Side-chain chemistry of a nanobody interface with a DUF6916 protein

The binding site on this DUF6916 domain-containing protein from Rhodothermales poses a problem of mixed chemistry. It consists largely of beta strands on which hydrophobic side chains lie among polar and charged ones, so a binder must cover nonpolar surface while accommodating groups that would otherwise bond to water. All structures and binding effects described here are computed, and none is measured.

Target sequence: MSTLSKREHFEGKEGMTLKVHLDEQTTAELTQIDYNDKSNEQVDGFSAVFEGPVDQAFDQDLHRVEHPDAGPGELFLVPVVGGDPQKRHYELTVANLKDKPPGGDTKGE

Starting nanobody (VHH): QVQLQESGGGLVQAGGSLRLSCAASGSISLILYTTWYRQAPGKQREWVATMSIFGSTYYASSVEGRFTLSRDNAKNTVYLQMNSLKPEDTAVYYCNLLADYLQYWGQGTQVTVSS

Folding the sequences together gives this model.
Amino acid sequence: MSTLSKREHFEGKEGMTLKVHLDEQTTAELTQIDYNDKSNEQVDGFSAVFEGPVDQAFDQDLHRVEHPDAGPGELFLVPVVGGDPQKRHYELTVANLKDKPPGGDTKGE
Amino acid sequence: QVQLQESGGGLVQAGGSLRLSCAASGSISLILYTTWYRQAPGKQREWVATMSIFGSTYYASSVEGRFTLSRDNAKNTVYLQMNSLKPEDTAVYYCNLLADYLQYWGQGTQVTVSS
Repeated sequence: MSTLSKREHFEGKEGMTLKVHLDEQTTAELTQIDYNDKSNEQVDGFSAVFEGPVDQAFDQDLHRVEHPDAGPGELFLVPVVGGDPQKRHYELTVANLKDKPPGGDTKGE
Repeated sequence: QVQLQESGGGLVQAGGSLRLSCAASGSISLILYTTWYRQAPGKQREWVATMSIFGSTYYASSVEGRFTLSRDNAKNTVYLQMNSLKPEDTAVYYCNLLADYLQYWGQGTQVTVSS
């Protein structure tokens, strides 16, 4: 299944609920609580933070998810240390190299 | 065709320091995450620390304040500075990269902390 990597699926989506498949019969629900644009001249990128239940914790891995707009896909979710012991936090990071700017010099490439 | 080289392990007395390196080479576009794990004999592999492509760092509570991640982007190398080492830190340390949406593992480097 394809990795969900489009900015439009996460930008401005705080409050959105993802389903994450923990195994064949079990899902955890994560809520998006933050989004950060990380883009610069060389990289188109962003991060998003999700919170989920402490009793359905999972390890860093590529997880199958159900996104309410994009449908099924995969996300690499990384547990992060949060201050609230009643919640688990996970980070998504997406980065892609940008194309060369129009009018840019291509010599030597 | 990604190759990982961990280095910097060894024998050190309690209270000492070591710096581990995880160097990546081969056909890589972007490294999204670099993660250190460790495994002591007879125990499950334990997460230690993670660095994102954007420089965010996260540490297990057992090592926070003693271990520090840093990066040399020119060398595609992430470092784990381990200070105030304890015998409980004795383990094989493994580097994991998430690169181009694939995970890559190194072979591990032994860290032994004597009392």

Residues are numbered sequentially along each chain, without an antibody numbering scheme. Every substitution is in the binder, and target residues are identified as such. Each candidate is built from and compared with the baseline, the best design up to that point.

At the start, binder Y33 in CDR1 lies against target F76, V78 and T93 and hydrogen bonds to target E91 and T93. F54 in CDR2 covers target K38, V43, G45 and T93, while L98 in CDR3 meets target F76.

The first candidate, I53P+Y101I, is predicted to bind far worse. In the baseline, I53 in CDR2 rests on target A95, and Y101 in CDR3 only grazes target A95 and N96. The candidate has no reliable pose, so its contacts are unknown. Proline restricts the backbone and may distort CDR2, although its effect cannot be separated from that of Y101I.

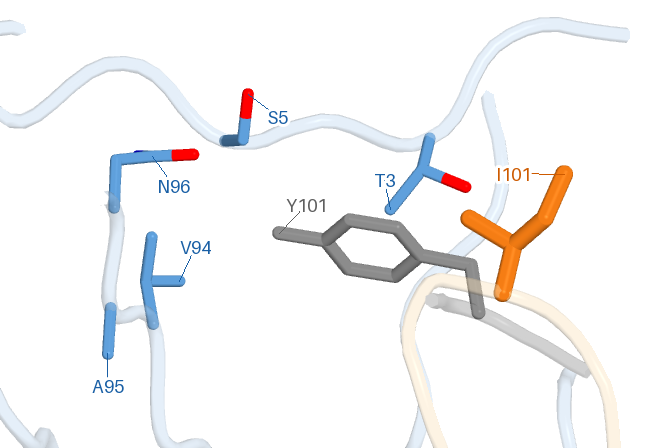
Y101I near target S5, A95 and N96, overlaid on the baseline pose, with the old side chain gray, the new one orange and target residues blue. In every panel, a dashed line is a polar contact in that particular model; a bond that most other predictions lack is treated as absent in the text.

S56K+Q103K is a poorer predicted binder. K56 in CDR2 turns a marginal contact with target E91 into a salt bridge, and K103 in CDR3 forms another with target D61. However, the packing of Q103 on target F76 disappears, as does the hydrogen bond from Y33 to target E91. These losses may outweigh the new charge pairs, and the starting design remains the baseline.

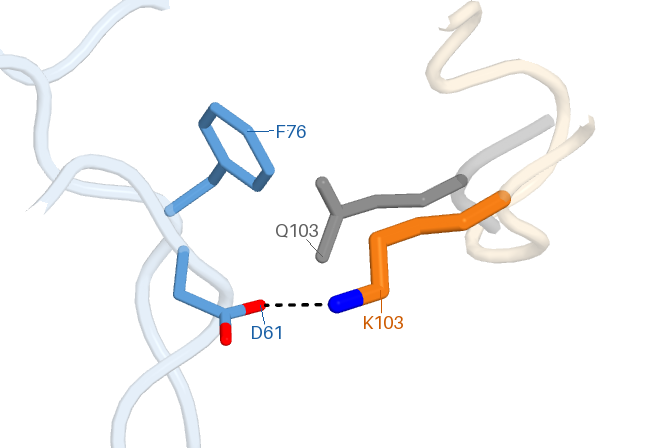
Q103K beside target D61 and F76.

L30I+A99V is expected to enhance affinity and becomes the baseline. Residue 30 in CDR1 stays on target L97 while shifting from target A95 to N96, and Q103 gains a hydrogen bond to target Q60. Neither alanine nor valine at CDR3 position 99 touches the target steadily, so any contribution there is presumably indirect. The contacts do not establish which substitution matters.

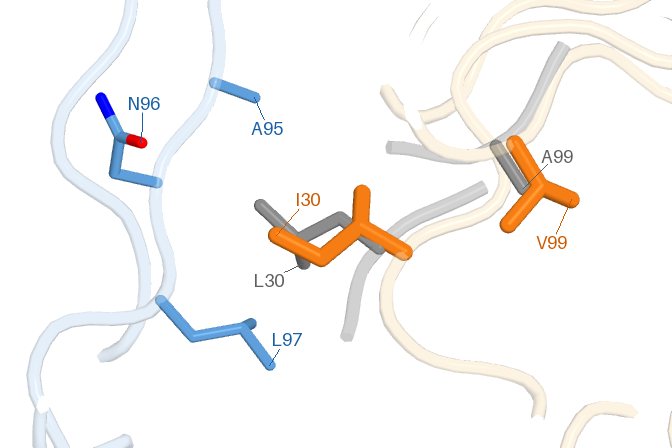
L30I+A99V, shown with target A95, N96 and L97.

With I53V+L98F, the nanobody is predicted to bind better. F98 keeps the contact with target F76 and also reaches target L62, plausibly because a broad aromatic ring suits this hydrophobic pair. The smaller V53 only brushes target T93 and A95. Elsewhere, I30 picks up target A95 and T50 in CDR2 bonds to target Q60, while framework W47 leaves target V81. Both substitutions are carried forward.

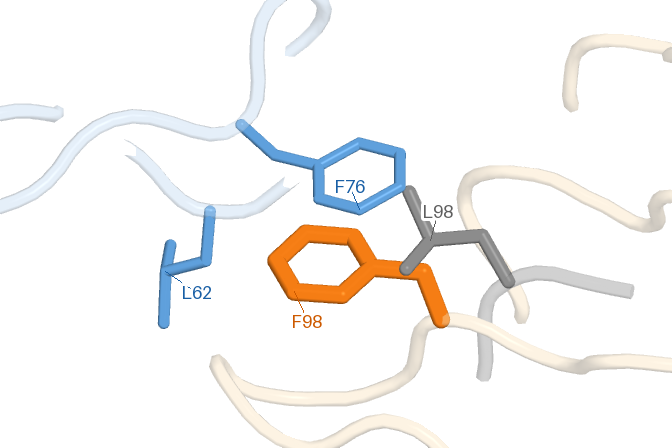
L98F next to target L62 and F76.

Y33I+F54L+D100N is expected to reduce affinity sharply. No dependable pose emerges. The candidate removes the ring and hydroxyl of Y33 along with the F54 ring, which by now also covers target A95. Those losses seem likelier causes than the change at D100 in CDR3, which hardly reaches target M1.

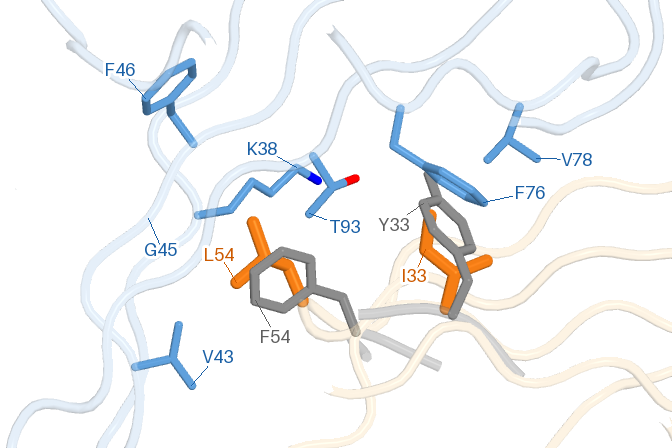
F54L and Y33I among target K38, V43, F76, V78 and T93.

L32Y+T35P is a much poorer predicted binder. In baseline CDR1, L32 sits on target A95 and T35 hydrogen bonds to target Q60. The candidate cannot be placed with confidence. Tyrosine may be too bulky at 32, while proline removes the threonine hydroxyl and could disturb the local backbone.

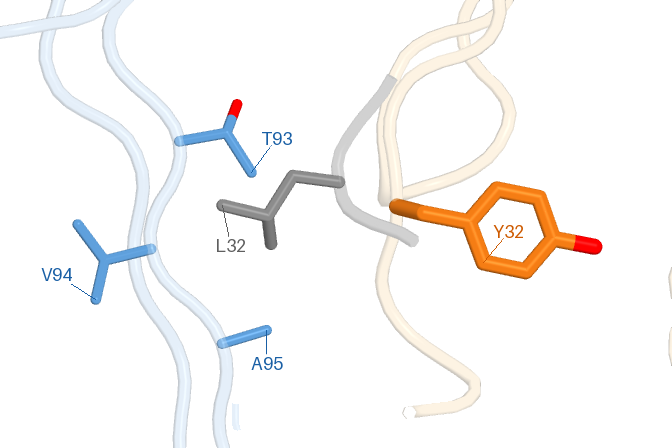
L32Y overlaid on the baseline pose near target T93, V94 and A95.

For I30V+Y33L+Y101F, predicted binding is far worse. L33 still meets target F76 and V78 but cannot hydrogen bond to target E91 or T93. In this baseline, Y101 packs against target M1, S2, L62 and E74 and bonds to target S5, whereas F101 merely skims target L62. V30 retains only target L97. The pattern suggests that hydrophobic bulk does not replace the tyrosine hydroxyls.

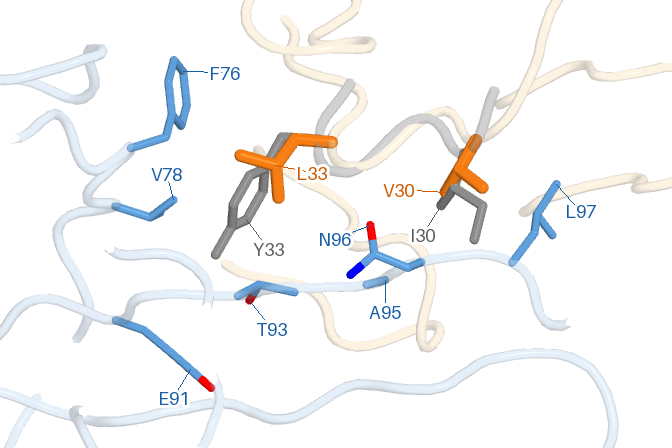
Y33L and I30V with target F76, V78, E91, T93 and L97.

V53L+F54L is predicted to bind much worse. Its pose is too uncertain to interpret. V53 has little contact to lose, whereas F54 spans a patch that includes target V43, G45 and A95. Glycine has no side chain and can let a flat ring approach the strand closely, a fit that branched leucine may not reproduce. Crowding by L53 is also possible.

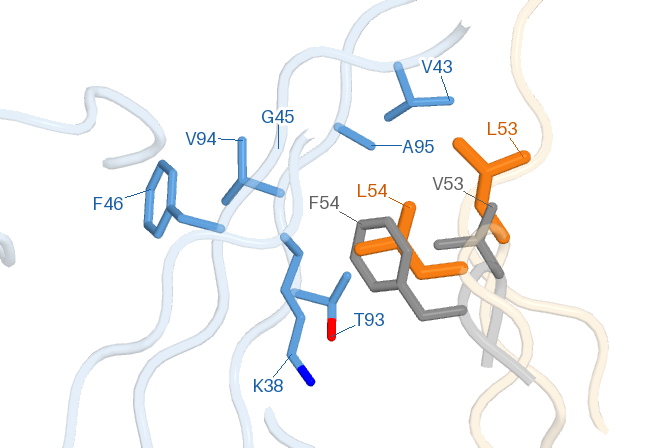
F54L and V53L near target V43, G45, T93 and A95.

I30V+Y58K is expected to reduce affinity. Here V30 preserves the contacts with target A95, N96 and L97. K58 in CDR2 stays on target V80 but loses the packing and hydrogen bond that tyrosine makes with target E91, and no salt bridge replaces them. That uncompensated loss is the likelier explanation.

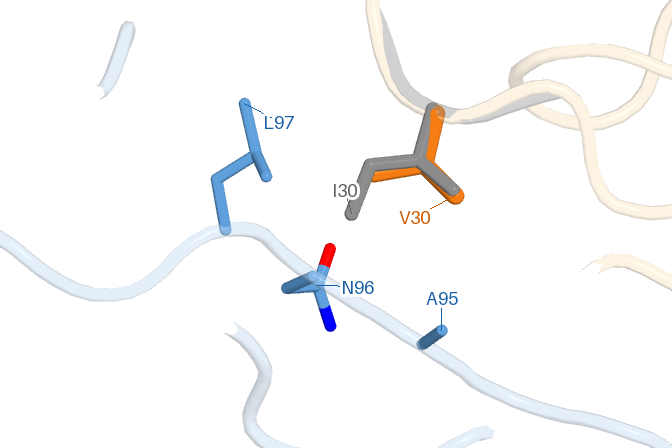
I30V against target A95, N96 and L97.

The combination Y33F+T50Y+Y101V is a far poorer predicted binder. It yields no trustworthy pose. F33 keeps a ring but lacks the hydroxyl for target E91 and T93, V101 lacks the one for target S5, and Y50 puts a large ring where threonine bonds to target Q60. Any of these could be responsible.

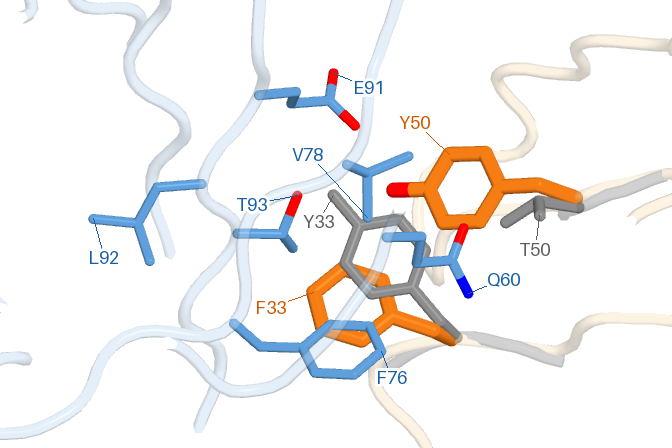
Y33F and T50Y overlaid on the baseline pose near target Q60, F76, E91 and T93.

I30H+F98Y is predicted to bind far worse. H30 retains target A95 and L97 but not N96, and Y98 retains target F76 but not L62. T50 gains packing on target V78. Both substitutions bring polar groups to largely nonpolar surface, where the cost of shedding water may help explain so large a decline from modest contact changes.

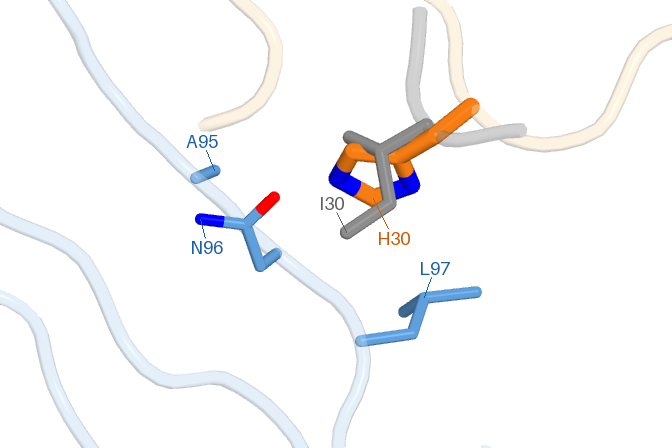
I30H beside target A95, N96 and L97.

A large reduction in affinity is expected for Y33S+F98M+Y101I. The candidate has no well-defined placement on the target. It removes the aromatic rings that lie on target F76, V78 and L62, and the smaller or more flexible replacements probably cover that surface less well.

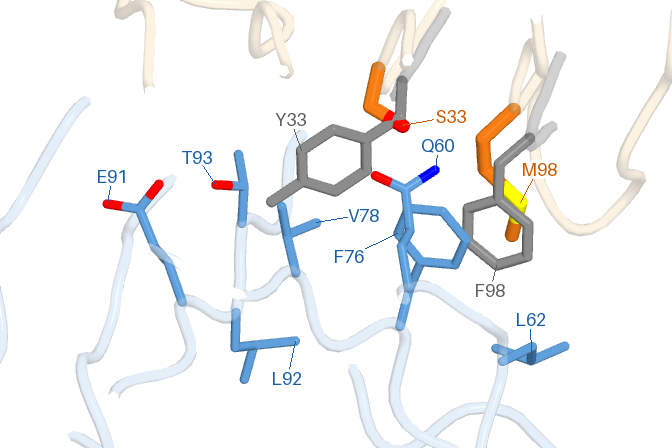
Y33S and F98M with target L62, F76, V78, E91 and T93.

I30L+S56R+Y58V is a better predicted binder. The restored L30 holds target A95, N96 and L97 and extends to target V43. V58 keeps target V80 but gives up E91, while R56, replacing a serine with no steady contact, packs on target V80 and forms a salt bridge with target E91. Arginine may thus supply the partner missing after Y58K, and unlike in the K56 candidate, Y33 keeps its own bond to this glutamate. The three substitutions enter the baseline together, with their separate contributions unresolved.

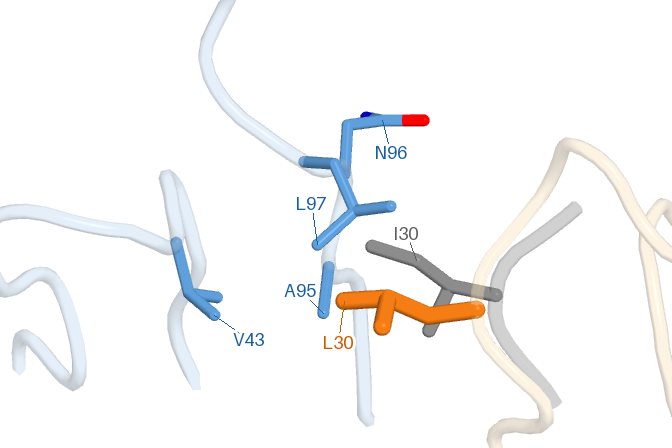
I30L among target V43, A95, N96 and L97.

Y33S+S52N+F98W is predicted to bind much worse. N52 in CDR2 bonds to target E91 and packs on target T93, both of which serine scarcely touches, and W98 adds target D61 to L62 and F76. S33, however, keeps only target F76, losing V78 and the hydrogen bonds to target E91 and T93. L30, L32 and T50 also lose contacts. The additions apparently cannot compensate for the missing tyrosine and the accompanying rearrangement.

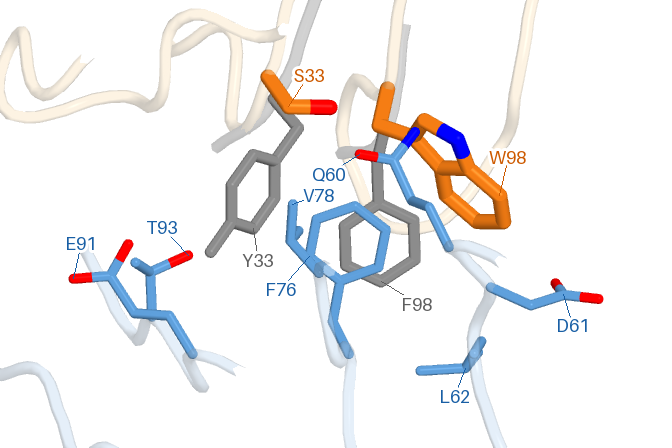
Y33S and F98W near target D61, L62, F76, E91 and T93.

T35Y+F98L+Y101Q is expected to reduce affinity greatly. Y35 packs on target Q60 and F76 but forfeits the hydrogen bond to Q60, as does T50. L98 no longer reaches target L62, and Q101 makes only glancing contacts in place of the tyrosine's packing and its bond to target S5. Y33 also leaves target F76, suggesting that the larger Y35 displaces its neighbors.

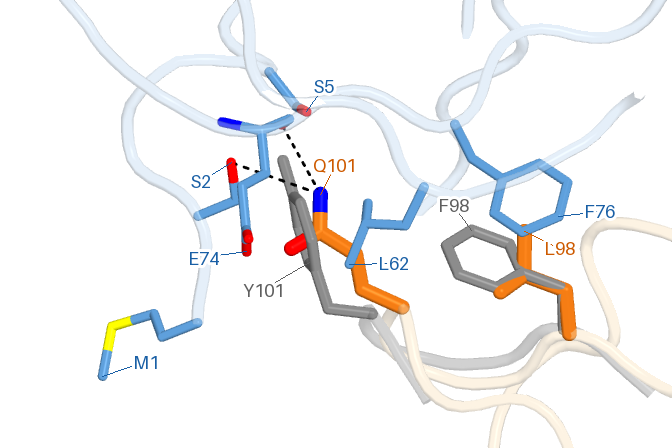
Y101Q and F98L with target M1, S2, S5, L62 and F76.

With L30I+T50H+D100L, the design is a much poorer predicted binder. No credible pose is obtained. Isoleucine at 30 is tolerated in earlier baselines, and D100 has only a faint contact with target M1. Suspicion therefore falls on the larger histidine where T50 bonds to target Q60, although D100L could alter the shape of CDR3.

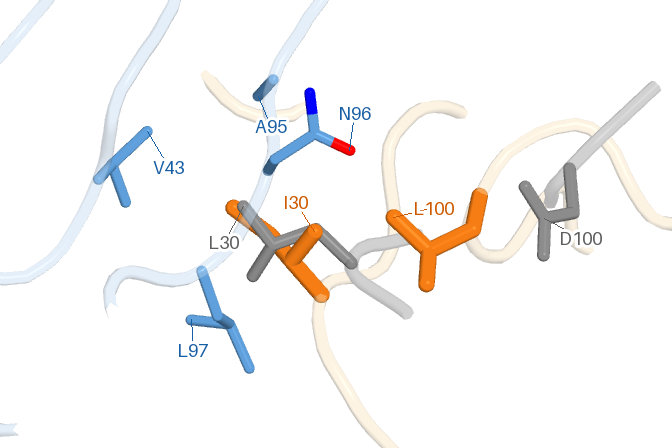
L30I and D100L, shown with target V43, A95, N96 and L97.

L32R+T50L is predicted to bind far worse. Its binding geometry is unresolved. Arginine introduces a long, charged side chain where L32 rests on nonpolar target A95, and L50 cannot hydrogen bond to target Q60. Like the other replacements tried at these positions, both are larger than the originals, so crowding may contribute.

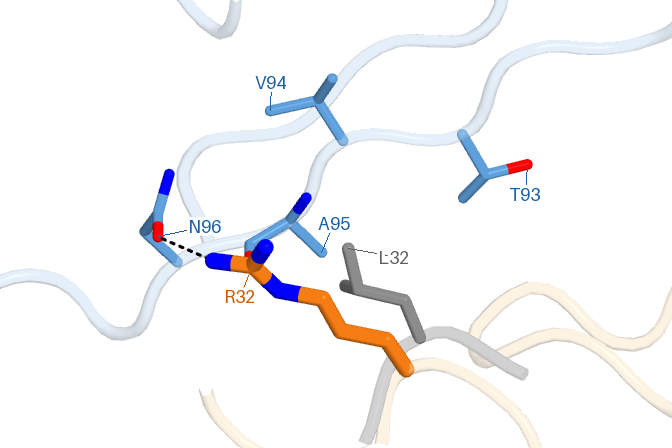
L32R near target T93, V94, A95 and N96.

For I28W+F54E, a steep reduction in affinity is expected. The candidate again lacks a reliable pose. I28 in CDR1 lies at the fringe of the interface, just brushing target L97, and tryptophan adds considerable bulk there. Glutamate at 54 could in principle pair with target K38, but it replaces the ring over target V43, G45 and A95 with a charge, which is probably costly.

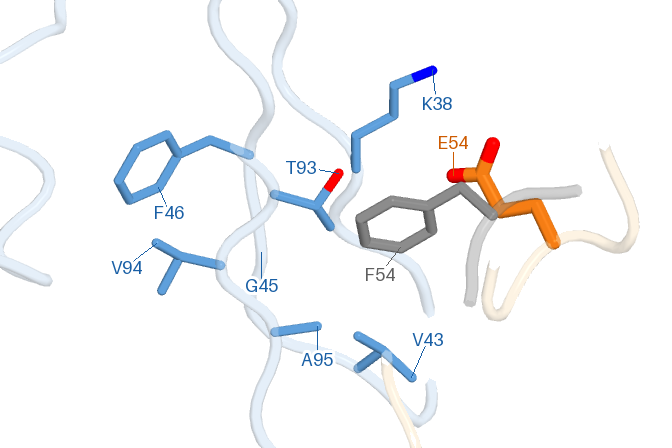
F54E among target K38, V43, G45, T93 and A95.

The best design overall is the baseline established by I30L+S56R+Y58V. It is predicted to bind far better than the starting nanobody, and its interface is modeled with confidence. Its net substitutions are I53V+S56R+Y58V+L98F+A99V, since position 30 returns to leucine.

Final sequence: QVQLQESGGGLVQAGGSLRLSCAASGSISLILYTTWYRQAPGKQREWVATMSVFGRTVYASSVEGRFTLSRDNAKNTVYLQMNSLKPEDTAVYYCNLFVDYLQYWGQGTQVTVSS

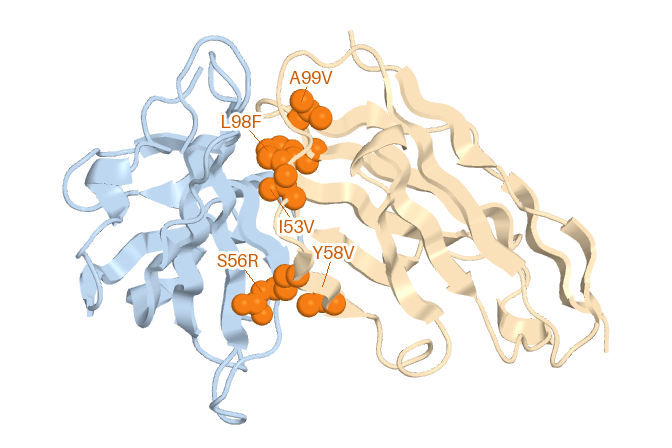
The final complex, with the target pale blue, the binder pale orange and side chains that differ from the start as orange spheres.

Because every candidate combines substitutions, preferences at single positions are inferences. The predictions favor an aromatic core in the binder: Y33 packing on target F76 and V78 and bonding to target E91 and T93, F54 covering the patch around target V43 and G45, F98 spanning target L62 and F76, and Y101 meeting the target's N-terminal residues and bonding to target S5.

Around this core, they favor aliphatic side chains at binder positions 30 and 32 against the strand bearing target A95, and small hydroxyl-bearing threonines at 35 and 50 for target Q60. Q103 serves both target D61 and F76. Target V80 and E91 are best matched by R56 with V58, a pair that combines nonpolar packing with a complementary charge.

The predictions disfavor removing the core rings or tyrosine hydroxyls, enlarging binder residues 32, 35 or 50, introducing proline at 35 or 53, and placing polar groups on the hydrophobic patches. They favor a new salt bridge only where the surrounding packing and hydrogen bonds are largely preserved.